Side-chain changes in a minibinder against a Knr4/Smi1-like protein

The surface covered by the binder, on a Knr4/Smi1-like domain-containing protein from Crossiella, consisted of short stretches of strand and neighboring loops, with many acidic side chains. The binder was an 81-residue miniprotein that met it with three helices. Every structure and outcome here was a prediction from modeling, not a measurement.

Target sequence: MTTWNADHIRATLTAAAAKDPAGDYTLHPVLSEAAVAGFEAQHGITLPEDYRTFLLQVGNGGAGPDYGVHPLGETEPSPGGTLEIAEIGCDHYHHLVLTGPSRGRIWLDPNSGAGSAANFHDWYLTWLAAL

Starting binder: MSEREKREERKREKREIADELREALRKKGMSEEDIDYIFRHELKFFHKPDEIYPEIFKGMPEDVREIIRKYFERLRELRRR

Co-folded model of the target and the binder:
């Protein structure tokens, strides 16, 4: 089970907001287990554990790489087994792979691993470390 | 219109603007590789242009910079909606 240091993340975002008032470093409130399980049941999927625990322990999106992490439910799982989790810009997005041998990876293209990150956890913390 | 339908319409509009920008940059002789780089740095282009990787932007002609700014402003406006 992935365990997030939510206090560290929130402190880091607070410090970043002080240094960059024009940026948006706000996290949405965490989701309940029932809300996450409801989304999973509705779509017949199981979210990768690190993303799932992020929603439960850290926040339901907000501050994150590029234009930030989408709240759960803003997008729907694709038929190909990916979930758009963030916008990069110019019609480019980060996609979390939900099924198959690449499950848990972050892709730039919903059909391939181009520009991928190993998982949501490393993707988010790499961004956080660079603030 | 449902939230799903609104989101898909906004994506279509973003794609149209991005396609226009890509074609405009191609006409200025920019490589696909450099265009892709610019596209991945939309947010930084407006907020911290001096921190974008310098080779592409250091020597970029003013008319090319203005093209990028014009289209990125259109994309920013869509995000407000």
């Amino acid at each position: 089970m992935t365990t997030w240091n939510a206090d560290h993340i929130r402190a880091t975002l607070t410090a970043a907001a002080a240094k960059d008032p024009a940026g948006d470093y706000t996290l949405h409130p965490v989701l309940s287990e029932a809300a996450v399980a409801g989304f999973e049941a509705q779509h017949g999927i199981t979210l990768p554990e690190d993303y799932r625990t992020f929603l439960l322990q850290v926040g339901n999106g907000g501050a994150g790489p590029d234009y930030g992490v989408h709240p759960l439910g803003e997008t729907e799982p694709s038929p190909g087994g990916t979930l758009e989790i963030a916008e990069i810009g110019c019609d480019h997005y980060h996609h979390l792979v939900l099924t198959g041998p690449s499950r848990g990876r972050i892709w730039l293209d919903p059909n391939s691993g181009a520009g991928s990150a190993a998982n949501f956890h490393d993707w988010y913390l790499t961004w956080l470390a660079a603030l | 219109m449902s939230e799903r339908e609104k989101r898909e319409e906004r994506k279509r509009e973003k794609r149209e603007i991005a396609d226009e920008l890509r074609e405009a940059l191609r006409k200025k002789g920019m490589s696909e590789e450099d265009i892709d780089y610019i596209f991945r740095h939309e947010l930084k282009f407006f907020h911290k242009p001096d921190e974008i990787y310098p080779e592409i932007f250091k020597g970029m002609p003013e008319d090319v910079r203005e093209i990028i700014r014009k289209y990125f402003e259109r994309l920013r406006e869509l995000r407000r909606r």

Each mutant was made from, and compared with, the best design so far, called the incumbent. All mutations were in the binder.

The first mutant carried L75H, at a helix 3 leucine that lay against target C90. Predicted affinity was lower, and the binder could not be placed reliably. A polar ring was probably a poor substitute for leucine beside the largely nonpolar cysteine.

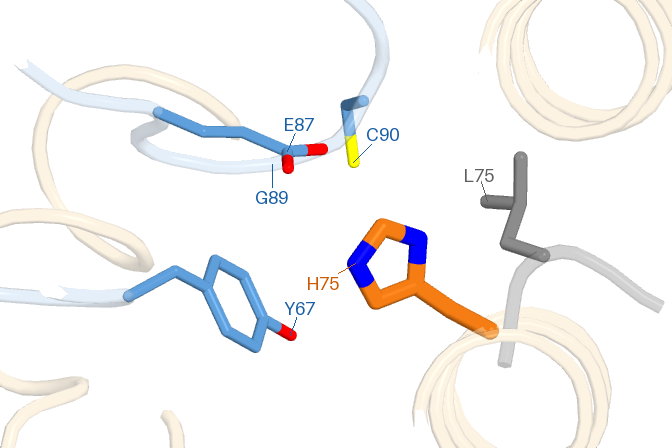
L75H near target Y67, E87 and C90, with the old side chain gray, the new one orange and target residues blue. Here and below, any dashes link polar atoms that lie close in one sampled model; the discussion ignores those that don't recur across predictions.

L43R replaced a helix 2 leucine that touched target Y67. This mutant outperformed the start in silico and became the incumbent. Arginine kept the Y67 contact and hydrogen-bonded to the backbone of target D66, while binder H47 and K48 gained contacts with target D20. Its long stem and charged tip apparently suited both the ring and the acidic surroundings.

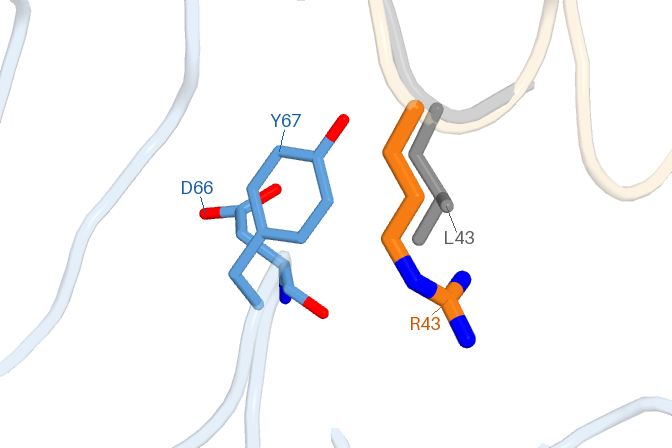
L43R beside target D66 and Y67.

D19N changed a helix 1 residue with no lasting target contact, and its companion F39Q changed a helix 2 ring resting on target C90 and H92. The pair came out far ahead in the prediction and was carried forward. Q39 retained both contacts and added a hydrogen bond to H92, whereas N19 remained unengaged. That bond was a plausible cause, although neither mutation was tested alone.

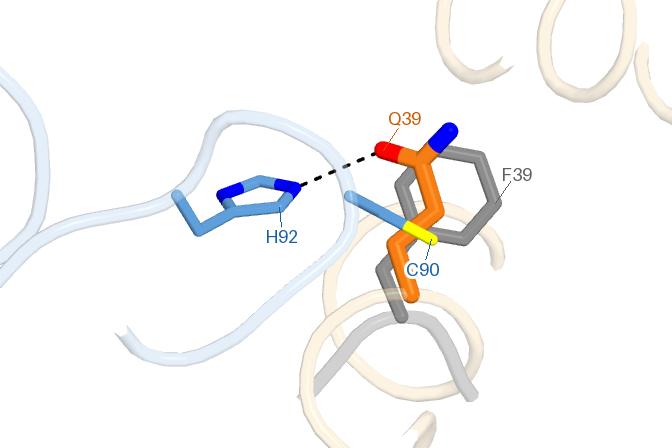
F39Q beside target C90 and H92.

On helix 1, R4F and R15Q replaced arginines that formed salt bridges with target E76 and D91, respectively. Predicted affinity was essentially unchanged, so the incumbent stayed. F4 only grazed E76, but Q15 hydrogen-bonded to D91 and binder R40 to target H92, perhaps offsetting the lost charge pairs.

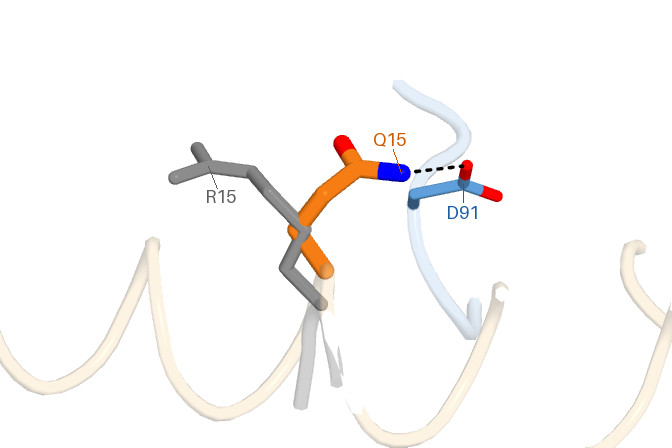
R15Q beside target D91.

Q39F and R40A were combined on helix 2, where the glutamine had bonded to target H92 and the arginine had lain across target I88 and H92. The calculation strongly disfavored this mutant. F39 touched target C90 and H92 without the hydrogen bond, and A40 scarcely reached I88. Either loss could have been responsible.

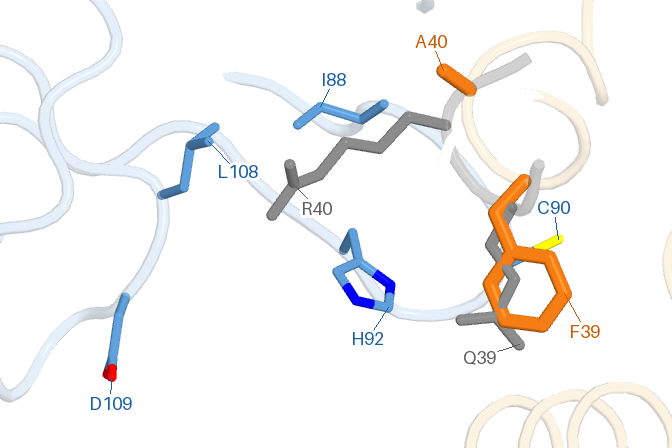
Q39F and R40A near target I88, C90 and H92.

R40L altered the same arginine, together with E42W at a helix 2 glutamate that contacted target Y67, G89 and C90 and hydrogen-bonded to Y67 and the C90 backbone. The pair was predicted to destabilize the complex greatly. L40 kept its contacts and added target L108, while W42 traded both hydrogen bonds for one to the target I88 backbone. Binder H47 and K48 also lost their bonds to target D20. Extra hydrophobic bulk seemed unable to replace these polar interactions.

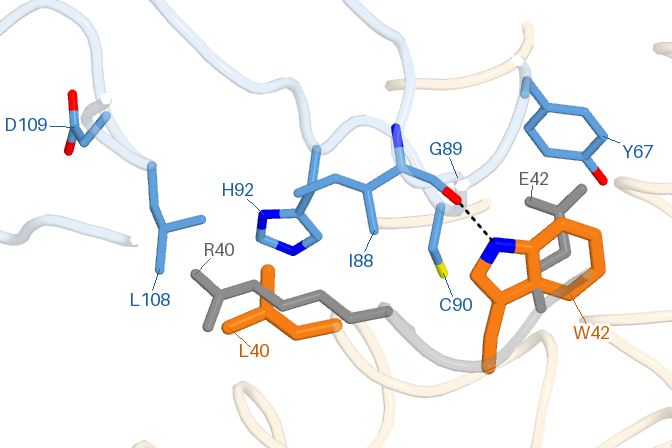
R40L and E42W near target Y67, I88, C90 and L108.

R4E reversed the charge facing target E76, and F72H changed a helix 3 ring in contact with target C90. Together they fell far behind in the prediction. E4 had no steady partner, H72 hardly met C90, and binder Q39 no longer lay against target H92. Charge repulsion and a poorer nonpolar contact were both possible causes.

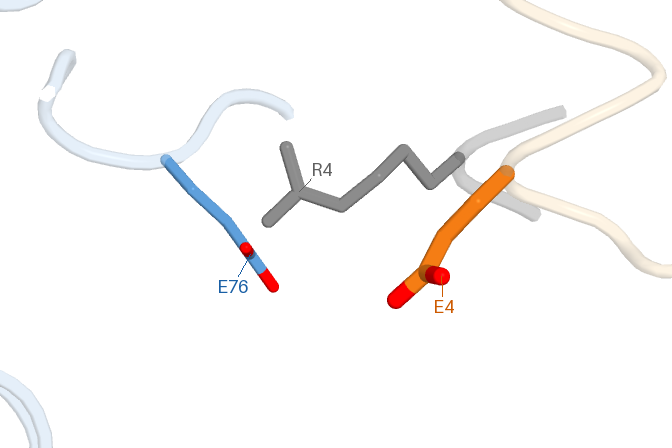
R4E near target E76, with the old binder overlaid on the new pose.

R4E was then paired with R15Y, again replacing the arginines bridged to target E76 and D91. This mutant came out about level with the incumbent in silico and was not kept. E4 was disengaged, but Y15 and binder A18 both touched D91. The two salt bridges looked dispensable here, which shifted suspicion in the preceding mutant toward F72H.

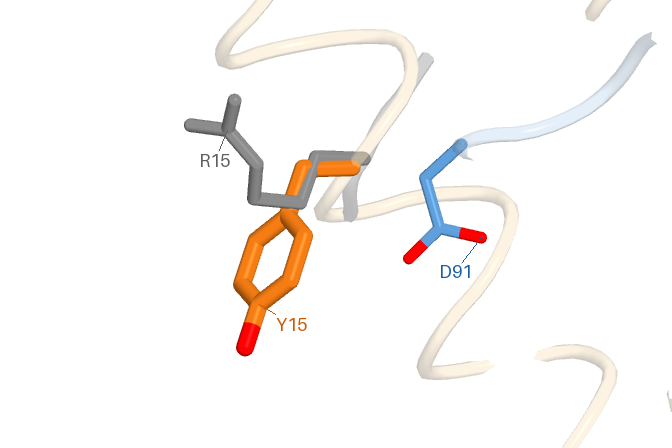
R15Y beside target D91.

R22T changed a helix 1 arginine that only brushed target H92, while E42K changed the glutamate bonded to target Y67 and C90. Predicted affinity was much lower, and no dependable binding arrangement emerged. Lysine cannot accept hydrogen bonds as glutamate does, which may have mattered, though R22T could have contributed.

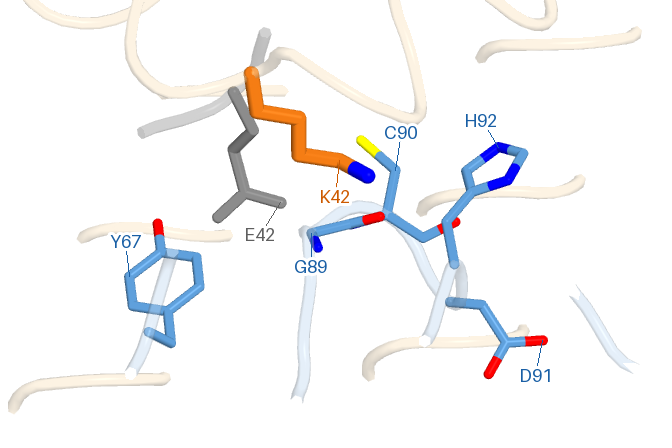
E42K overlaid on the earlier pose, near target Y67, G89 and C90.

A18F replaced a helix 1 alanine that sat against target C90. The mutant underperformed by a wide margin in silico. Its position on the target was uncertain, but a reasonable inference was that the space held a methyl group and had no room for a ring.

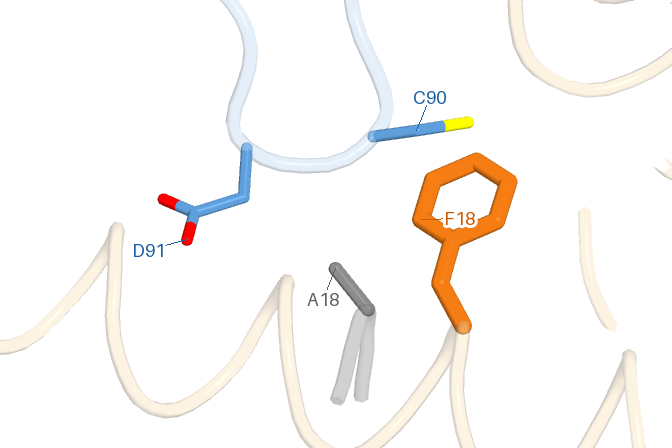
A18F near target C90 and D91.

R4E, at the partner of target E76, was next combined with R79H. On helix 3, R79 had formed a salt bridge with target E87 and a hydrogen bond with target Y67. The calculation disfavored the pair. E4 made no steady contact, while H79 touched Y67 and E87 but hydrogen-bonded only to E87. Since R4E had been tolerated alongside R15Y, losing the E87 salt bridge was the likelier cause.

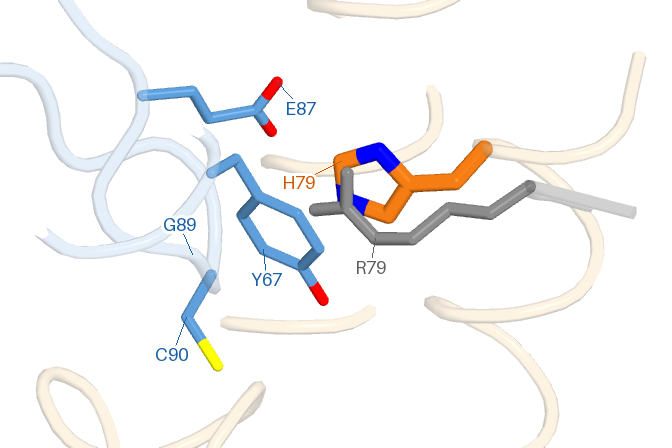
R79H beside target Y67 and E87.

R4E and R79F replaced the same two arginines, the partners of target E76 and of Y67 and E87. This time predicted affinity was far lower, and the complex could not be modeled with confidence. Phenylalanine lacks even histidine's capacity to hydrogen-bond to E87, which might explain the steeper decline.

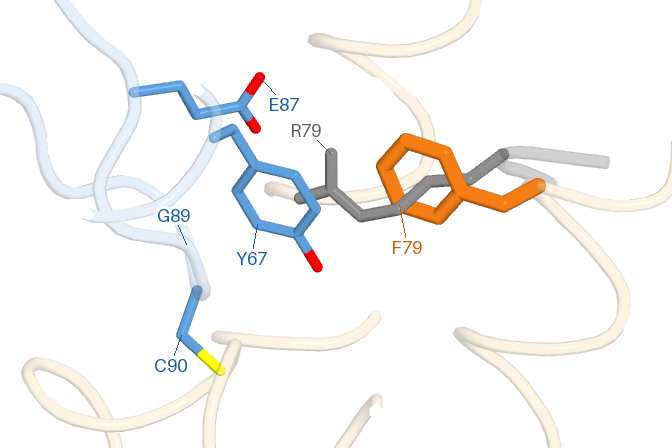
R79F near target Y67 and E87.

F72K, made alone, replaced the helix 3 ring resting on target C90. It was predicted to destabilize the complex severely. K72 found no stable partner, binder Q39 let go of target H92, and binder R40 left target I88. As with F72H, the result suggested that a nonpolar ring here supported the neighboring contacts too.

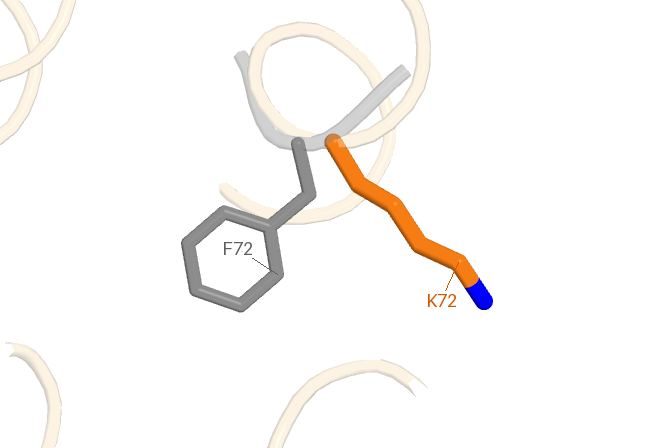
F72K with the old binder overlaid on the new pose and no target residue near enough to draw.

D36L and E42S both fell on helix 2, where the aspartate had touched target H92 and the glutamate had bonded to target Y67 and C90. The mutant came out far behind in the prediction. Both new side chains made only glancing contact, and binder F72 slipped off C90. Serine was probably too short to reproduce the glutamate's bonds, though the effect of D36L could not be separated.

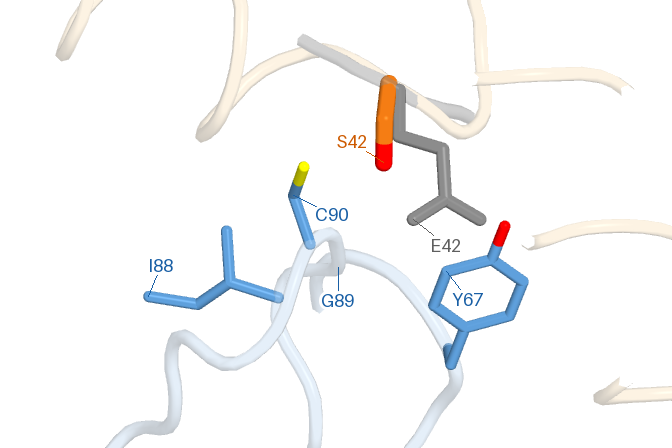
E42S near target Y67, I88, G89 and C90.

R7Y and K14I changed two basic residues on helix 1, the first touching target E74 and the second forming a salt bridge with target E87. The calculation favored this mutant, making it the incumbent. Y7 lay against target H70, E74, T75 and E84, with hydrogen bonds to H70 and E84, and I14 met target C90. These gains apparently outweighed the loss of that salt bridge and of the links from binder K48 to target D20 and binder L75 to C90. Neither mutation could be credited alone.

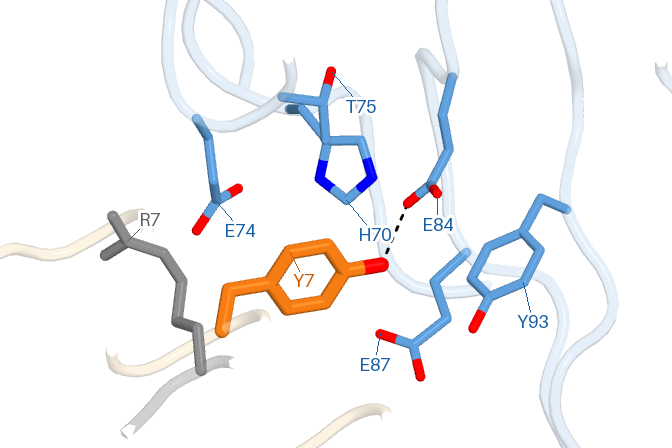
R7Y among target H70, E74, T75 and E84.

L21E changed a helix 1 leucine at the fringe of target C90, and R40E changed the arginine lying across target I88 and H92. Predicted affinity was much lower, with no trustworthy placement of the binder. Added negative charge may have been repelled by the acidic target, or losing the leucine may have disturbed the binder's own packing.

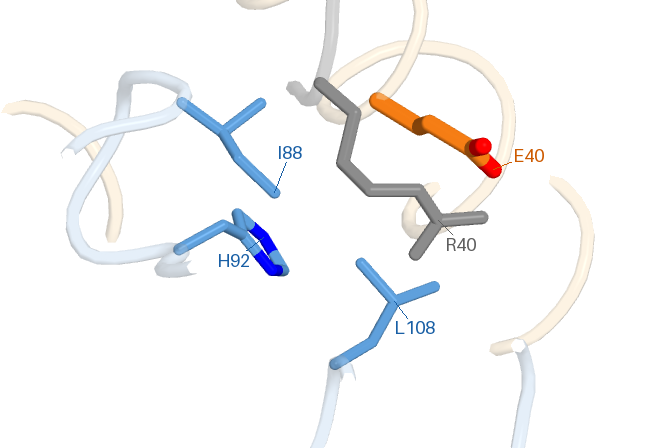
R40E overlaid on the earlier pose, near target I88, H92 and L108.

R4Q and R15M revisited the arginines paired with target E76 and D91. The mutant underperformed heavily in silico and gave no reliable model of the complex. The contacts did not explain this, since the previous incumbent had twice tolerated losing both salt bridges.

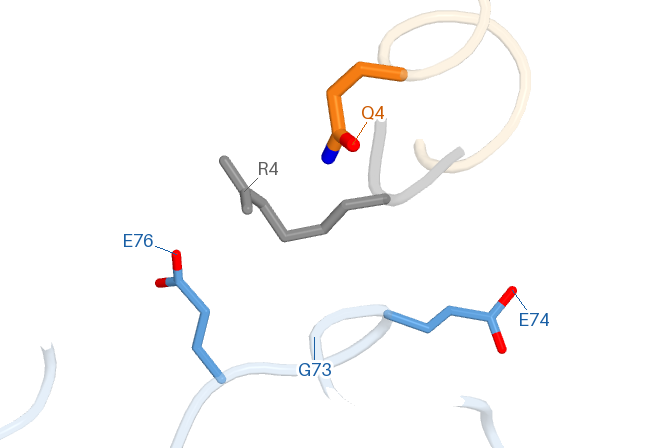
R4Q overlaid on the earlier pose, near target G73, E74 and E76.

The best design carried R7Y, K14I, D19N, F39Q and L43R. Its modeled interface was confident, and its predicted affinity was far higher than that of the start.

Final binder: MSEREKYEERKREIREIANELREALRKKGMSEEDIDYIQRHERKFFHKPDEIYPEIFKGMPEDVREIIRKYFERLRELRRR

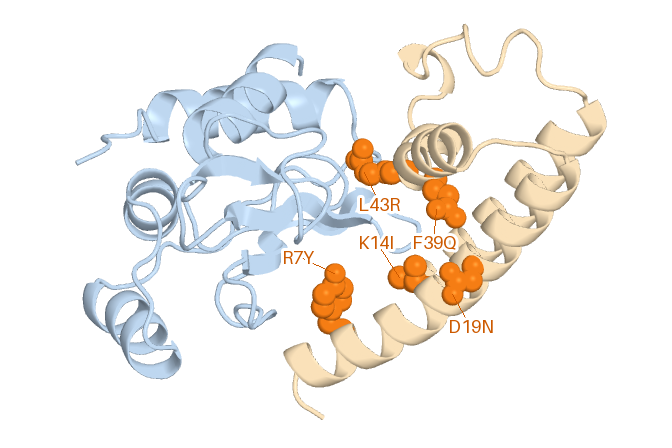
The final complex, with the target pale blue, the binder pale orange and the changed side chains as orange spheres.

Overall, the predictions favored a close, mostly nonpolar enclosure of target C90, built from a small binder A18, an aromatic F72 and, in the best design, I14. Around it they favored polar side chains with enough reach: Q39 for target H92, E42 for target Y67 and the C90 backbone, R43 for the target D66 backbone and R79 for target E87. Binder R40 covered target I88 and H92, while Y7 offered a ring and hydrogen bonds to target H70 and E84. Many of these preferences rested on paired mutations, and the evidence for R4 and R15 was mixed.

The calculation disfavored bulk at binder position 18, polar replacements at 72 and 75, and every mutant that altered R40, E42 or R79. Although the target was acidic, well-placed hydrogen bonds and a close fit appeared to count for more than positive charge alone.